Scientist: An isoleucine on a helix, nestled among a nanobody's hydrophobic side chains, marks this site on an HPr domain-containing protein.

The target is: MKERKIRLQSVEDAKNFVKVTTECDFDVDLCDNSIIIDAKSIIGVLSMDLRHVLMVRYYGENEALEAFLDNHMNGIVKIA

The starting nanobody is: QVQLVESGGGLVQPGGSLRLSCAASGFTGEDYADYWVRQPPGKGLEWVSGINTIGGSIIYADSVEGRFTIIRDNDKKMVYLQMTSLKTEDTAVYYCAKGVPARSGRVQFYEGQGTQVTVSS

Predicted complex (target, then binder):
């Protein structure tokens, strides 16, 4: 199982995250302390407190997911 | 036993306004999120708007921002969706929904039976 930290700083970040997670052939969870939601659910992702650093949990490999996580790992995504 | 009941749907002309209501009963403890989704004819569910219960953040889909307002009244256990400047593409069955943490920490989502909104001239 892989666990990666992420910060989603906007609704647009959340939408792009779900777009990537829905392409995975495996389940992806988004966690904040004791709260767990399905990361493939836009409703679930937007229900999380996006001010927090969140945990992404999954069993599998997907290059688009790993790239997305790397780009949002610092909790700051520059607008470009 | 938990229950969500939507009301306030109907037939309205383009440019018109409508207010949907969602009554929650049977829910105990701290809610996680309140939101509205809709299902247009022949399409899947679309997320419309939400309030994060813990943080109180309000978020809208781009297609409705500026026209729809989500309102939560915690004392009455009510959530509303005030819709203005309605367009024919807003025609859908609207569902209210609530996310509530289970014992495991996994959020369970509940939704009502829906209320029909039809925007037609």
């Amino acid at each position: 199982m892989k666990e990666r930290k992420i910060r989603l700083q906007s609704v647009e970040d959340a939408k792009n995250f779900v777009k990537v997670t829905t392409e995975c052939d495996f389940d992806v969870d988004l966690c904040d302390n004791s709260i767990i939601i399905d990361a493939k659910s836009i409703i679930g992702v937007l229900s999380m407190d996006l001010r927090h650093v969140l945990m992404v949990r999954y069993y599998g490999e997907n290059e688009a997911l790993e790239a997305f996580l790397d780009n949002h790992m610092n909790g700051i995504v520059k607008i470009a | 036993q938990v229950q969500l009941v939507e009301s306030g749907g109907g037939l309205v002309q383009p440019g018109g306004s409508l207010r949907l209501s969602c009554a929650a009963s049977g829910f105990t403890g701290e809610d996680y999120a309140d939101y509205w989704v809709r299902q247009p004819p022949g399409k899947g569910l679309e997320w419309v708007s939400g309030i994060n219960t813990i943080g109180g953040s309000i978020i809208y889909a781009d297609s409705v921002e500026g026209r729809f307002t989500i309102i939560r009244d915690n004392d009455k256990k009510m959530v509303y969706l005030q819709m203005t400047s309605l367009k024919t593409e807003d025609t859908a069955v609207y569902y209210c929904a609530k996310g509530v943490p289970a014992r495991s920490g996994r959020v369970q989502f509940y939704e009502g039976q829906g209320t029909q909104v039809t925007v037609s001239s």

Numbering runs sequentially along each chain, without an antibody scheme. How are mutations judged?

Colleague: Structures and binding changes alike come from a computer model, with nothing measured at the bench. Each design is made from, and compared with, the best so far: the incumbent.

Scientist: What about binder glycine 55 to tryptophan? The glycine grazes target Asp49 and Arg51.

Colleague: Predicted binding is essentially unchanged, so glycine stays. Tryptophan reaches target Met48, Asp49 and His52, without evident benefit.

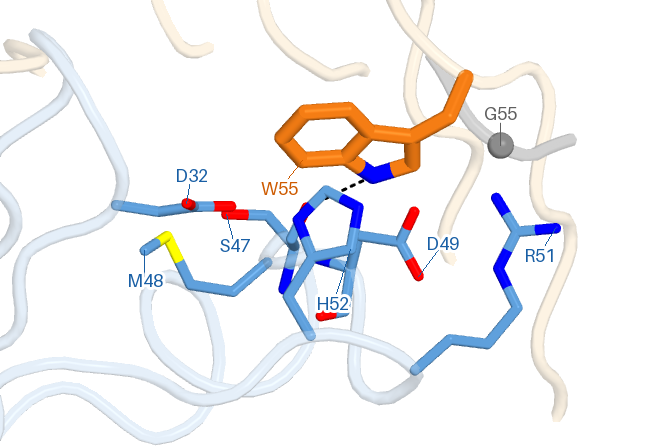
Glycine 55 (gray) to tryptophan (orange), with target Met48, Asp49, Arg51 and His52 (blue). These views use one predicted model apiece and draw its polar contacts as dashes; the discussion ignores those that don't recur across predictions.

Scientist: And arginine 106 to histidine? The arginine forms a salt bridge with target Asp29.

Colleague: That ranks lower, with no reliable placement. Histidine, shorter and mostly neutral, probably cannot replace the charge pair.

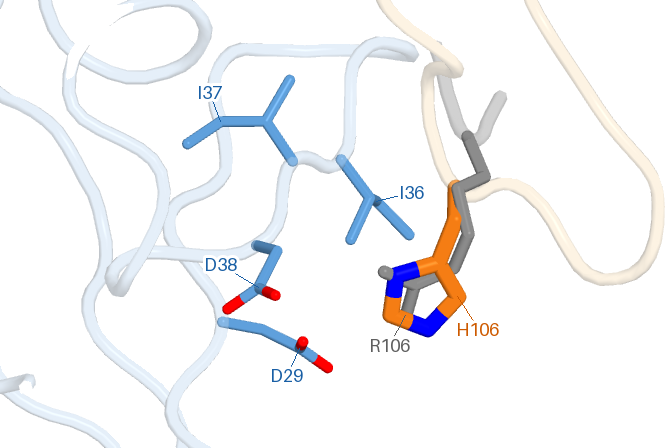
Arginine 106 to histidine, near target Asp29 and Ile36.

Scientist: Tyrosine 35 to phenylalanine? The tyrosine rests on that helical isoleucine, target Ile43.

Colleague: Predicted binding is greatly improved, making this the incumbent. The ring still meets Ile43, and binder Ser57 gains target Arg51. Removing the hydroxyl may avoid burying a polar group against a greasy surface.

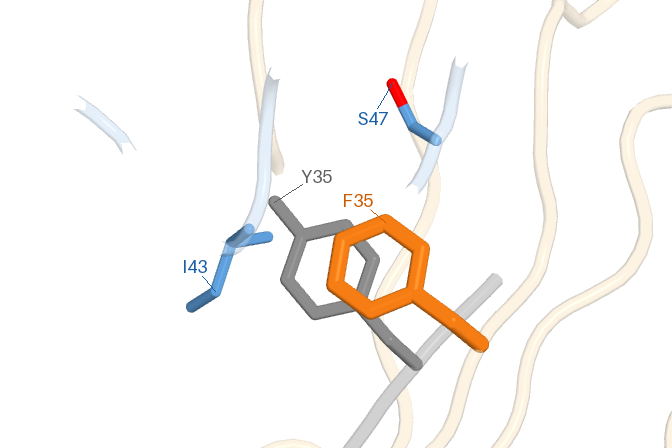
Tyrosine 35 to phenylalanine, beside target Ile43 and Ser47.

Scientist: On this background, glycine 55 to tryptophan? The glycine's backbone now hydrogen-bonds to target Arg51.

Colleague: It is predicted to weaken binding. Tryptophan meets target Asp49 and His52, but the Arg51 contacts from binder positions 55 and 57 disappear, perhaps outweighing new packing elsewhere.

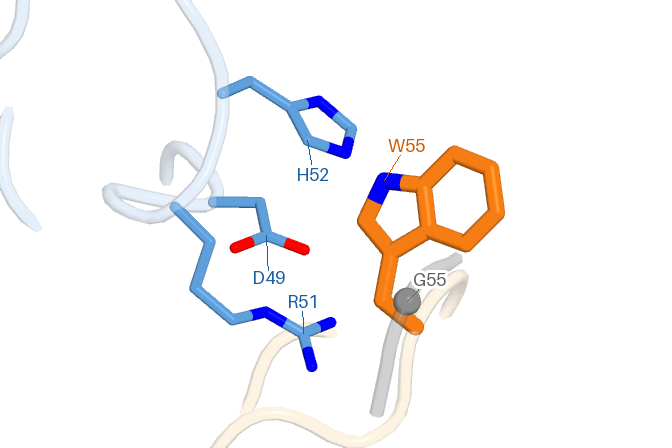
Glycine 55 to tryptophan, with target Asp49, Arg51 and His52.

Scientist: Tyrosine 32 to arginine, with phenylalanine 35 to tyrosine? Tyr32 touches target Ile35 and Met48; Phe35 touches target Ile43.

Colleague: The pair ranks far lower, and its position is uncertain. Restoring the hydroxyl could explain the drop alone, though a charge beside hydrophobic residues may also hurt.

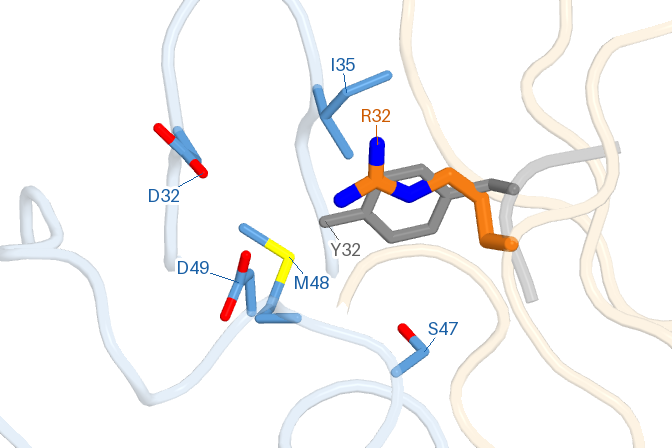
Tyrosine 32 to arginine, near target Ile35 and Met48.

Scientist: How about alanine 33 to asparagine and arginine 106 to methionine? The alanine meets target Ser47; the arginine, target Asp29 and Ile36.

Colleague: By the model, this is much less likely to bind. No dependable arrangement emerges. Losing the salt bridge is a plausible cause, but asparagine could contribute.

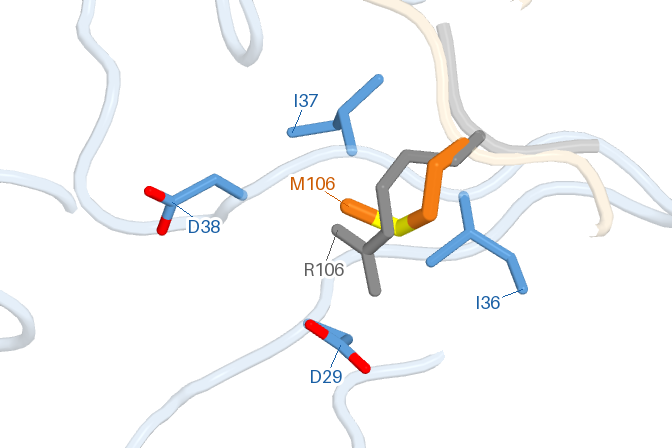
Arginine 106 to methionine, beside target Asp29 and Ile36.

Scientist: Phenylalanine 35 to proline, at target Ile43, plus arginine 106 to tyrosine, at target Asp29 and Ile36?

Colleague: Predicted binding is sharply reduced, leaving the contacts unresolved. Proline may distort its strand, and tyrosine lacks a positive charge.

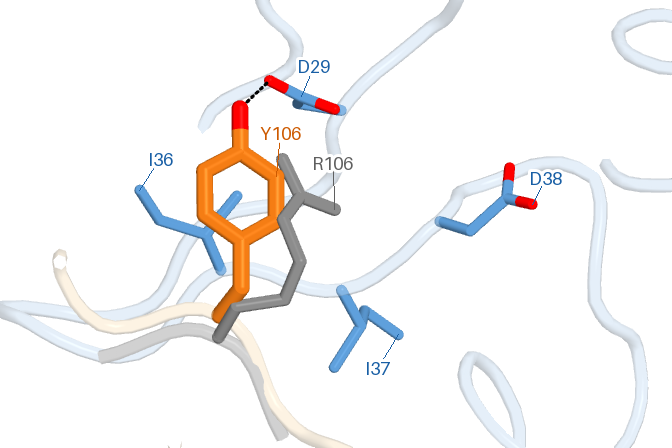
Arginine 106 to tyrosine, with target Asp29 and Ile36.

Scientist: Asparagine 52 to histidine with phenylalanine 109 to asparagine? Asn52 hydrogen-bonds to target Ser47's backbone; Phe109 covers target Ile37, Ile43, Gly44 and Ser47.

Colleague: This ranks lower. Histidine keeps that bond and adds one to target Asp49's backbone, but Asn109 retains only Ile43. Lost hydrophobic cover probably outweighs the extra bond.

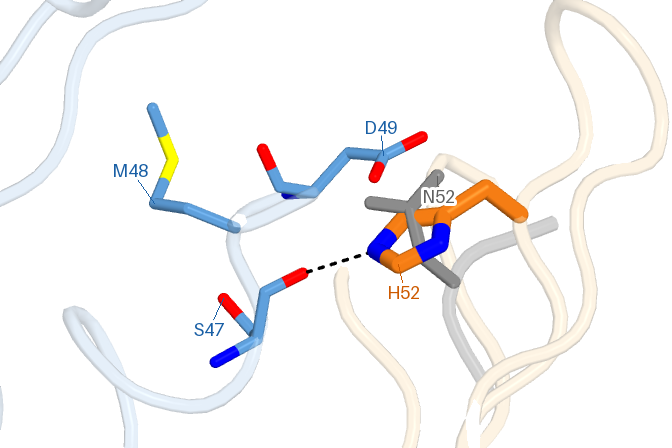
Asparagine 52 to histidine, near target Ser47, Met48 and Asp49.

Scientist: What of phenylalanine 109 to tryptophan, over that same patch?

Colleague: It ranks higher and becomes the incumbent. Tryptophan covers target Ile43, Gly44 and Ser47, giving up Ile37, while binder Phe35 gains target Leu46 and Ser47. The larger ring may seat the helix more snugly.

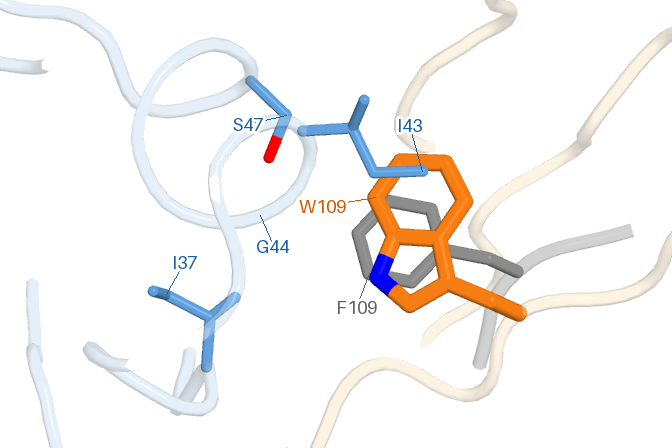
Phenylalanine 109 to tryptophan, with target Ile37, Ile43, Gly44 and Ser47.

Scientist: Tyrosine 32 to phenylalanine and glycine 105 to glutamine? The tyrosine touches target Ile35 and Ser47; the glycine hydrogen-bonds, backbone to backbone, with target Ile36.

Colleague: Together they are predicted to weaken binding greatly. The model cannot place the binder confidently. Backbone pairing may need glycine's flexibility, though neither mutation is isolated.

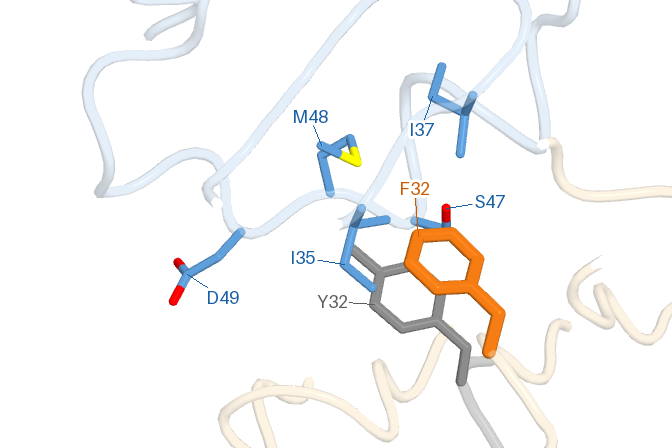
Tyrosine 32 to phenylalanine, beside target Ile35 and Ser47.

Scientist: Serine 104 to phenylalanine? The serine only brushes target Ser34 and Ile36.

Colleague: It ranks far lower, without a trustworthy complex. Such faint contacts don't explain that; perhaps the bulky ring disturbs the binder's loop.

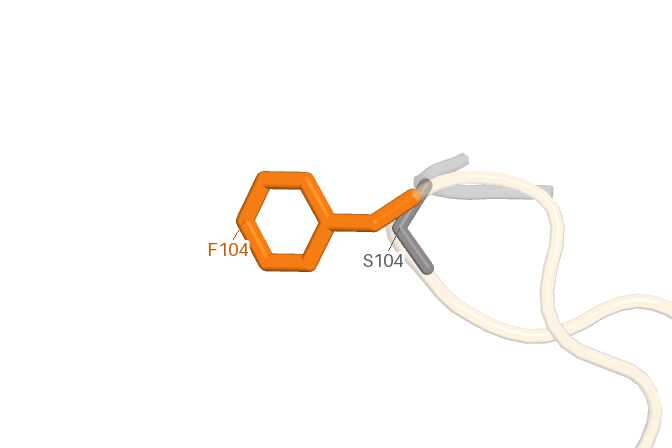
Serine 104 to phenylalanine, with no target residue near enough to draw.

Scientist: Tyrosine 32 to histidine, at target Ile35 and Ser47, plus valine 107 to tryptophan? The valine pairs with target Ile36's backbone and leans on Ile37.

Colleague: Predicted binding is heavily reduced, and the fit is unclear. Tryptophan might crowd the paired strands, although histidine may share responsibility.

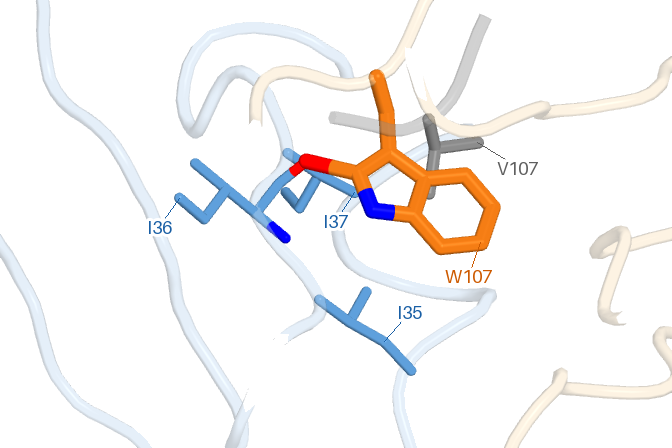
Valine 107 to tryptophan, alongside target Ile35, Ile36 and Ile37.

Scientist: Tyrosine 32 to leucine with glycine 55 to tryptophan? The tyrosine still meets target Ile35 and Ser47; the glycine hardly reaches target Arg51.

Colleague: The pair is predicted to strengthen binding, and both carry forward. Leucine touches Ser47, while tryptophan hydrogen-bonds to target Asp49 and lies against it and Arg51. Its ring, offering a flat face and a hydrogen-bond donor, plausibly suits this charged loop.

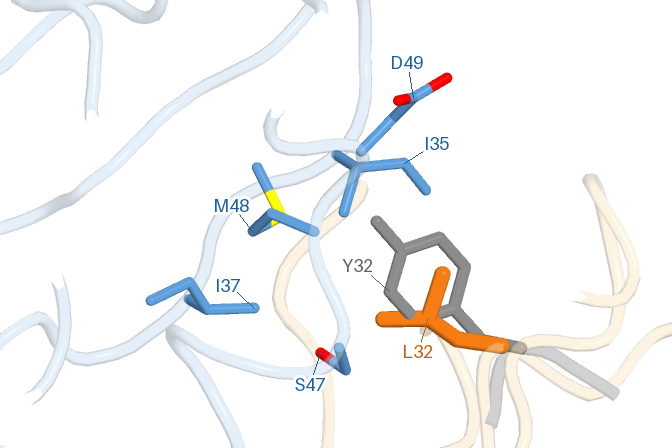
Tyrosine 32 to leucine, near target Ile35 and Ser47.

Scientist: And leucine 32 to tyrosine, where leucine touches target Ser47?

Colleague: It ranks about level, so leucine stays. Tyrosine regains target Ile35 and hydrogen-bonds to Ser47, but binder Ala33 and Pro101 lose contacts. The tie suggests Trp55 supplies the preceding gain, perhaps because it sits differently once Trp109 is present.

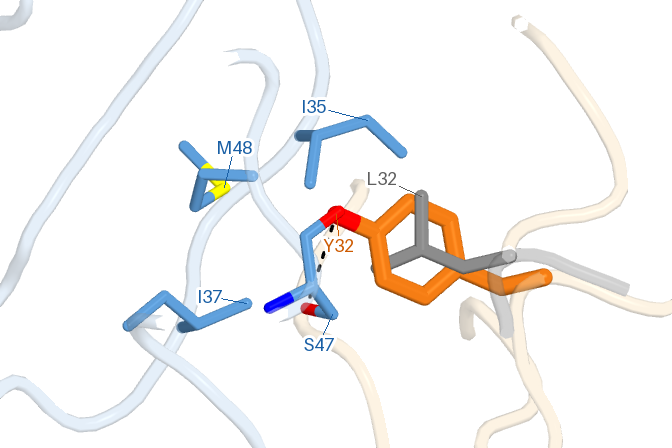
Leucine 32 to tyrosine, with target Ile35 and Ser47.

Scientist: Leucine 32 to tyrosine again, at target Ser47, with glutamine 108 to asparagine? The glutamine has no consistent target partner.

Colleague: Predicted binding is about unchanged, and the incumbent stands. Tyrosine makes the same contacts as before. Asparagine also finds no steady partner, probably why shortening matters little.

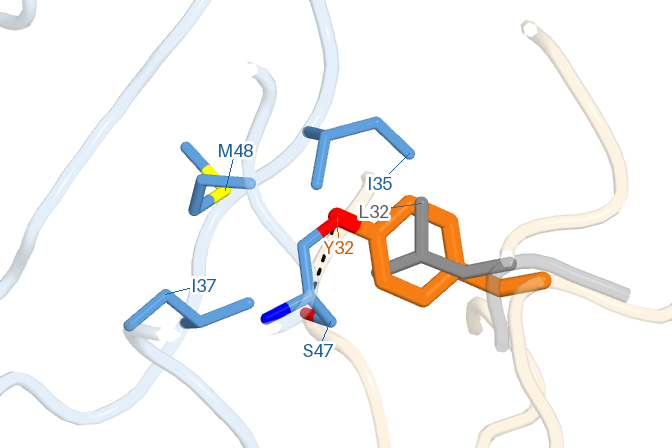
Leucine 32 to tyrosine, beside target Ile35, Ser47 and Met48.

Scientist: Leucine 32 to threonine, at target Ser47, with glycine 105 to glutamine, at target Ile36's backbone?

Colleague: The model finds this far less likely to bind and gives no convincing placement. Both designs containing Gln105 fall steeply, casting suspicion on it, but each also alters position 32.

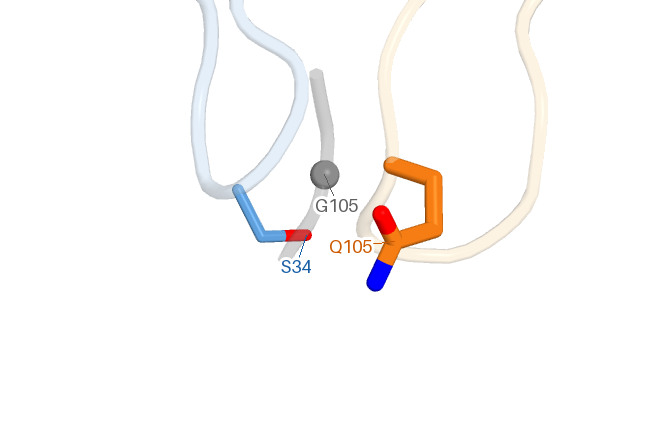
Glycine 105 to glutamine, near target Ser34.

Scientist: Which design is best overall?

Colleague: The one carrying Leu32, Phe35, Trp55 and Trp109. It ranks far higher than the start, with a moderately confident predicted interface.

Its sequence is: QVQLVESGGGLVQPGGSLRLSCAASGFTGEDLADFWVRQPPGKGLEWVSGINTIWGSIIYADSVEGRFTIIRDNDKKMVYLQMTSLKTEDTAVYYCAKGVPARSGRVQWYEGQGTQVTVSS

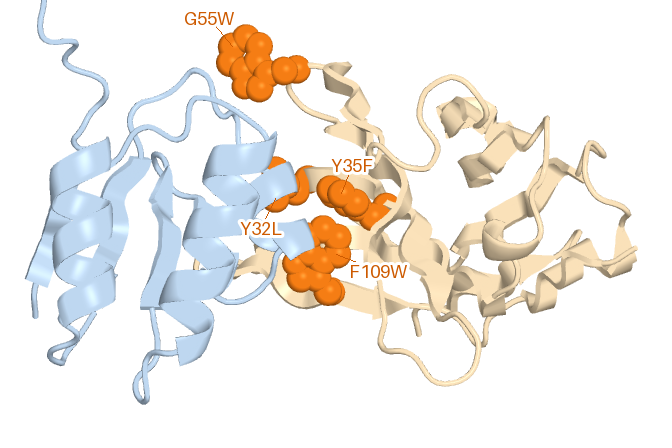
The final complex, target pale blue and binder pale orange, with side chains changed from the start as orange spheres.

Scientist: So what does this target want from a binder?

Colleague: The predictions favor aromatic, hydrophobic cover for the target helix around Ile43 and Leu46, supplied by binder Phe35, Trp47 and Trp109. Phenylalanine beats tyrosine at 35, and tryptophan beats phenylalanine at 109.

They also favor preserving the binder's loop, where Gly105 and Val107 pair with target Ile36's backbone and positively charged Arg106 meets target Asp29. Binder Trp55 appears to help at target Asp49 and Arg51, but only in the background containing Trp109. There, position 32 accepts leucine or tyrosine.

Avoid, by the model, histidine at 106 and phenylalanine at 104. Less certainly, since these come from paired mutations, avoid other uncharged residues at 106, added bulk at 105 or 107, proline at 35 and a small polar side chain at 109.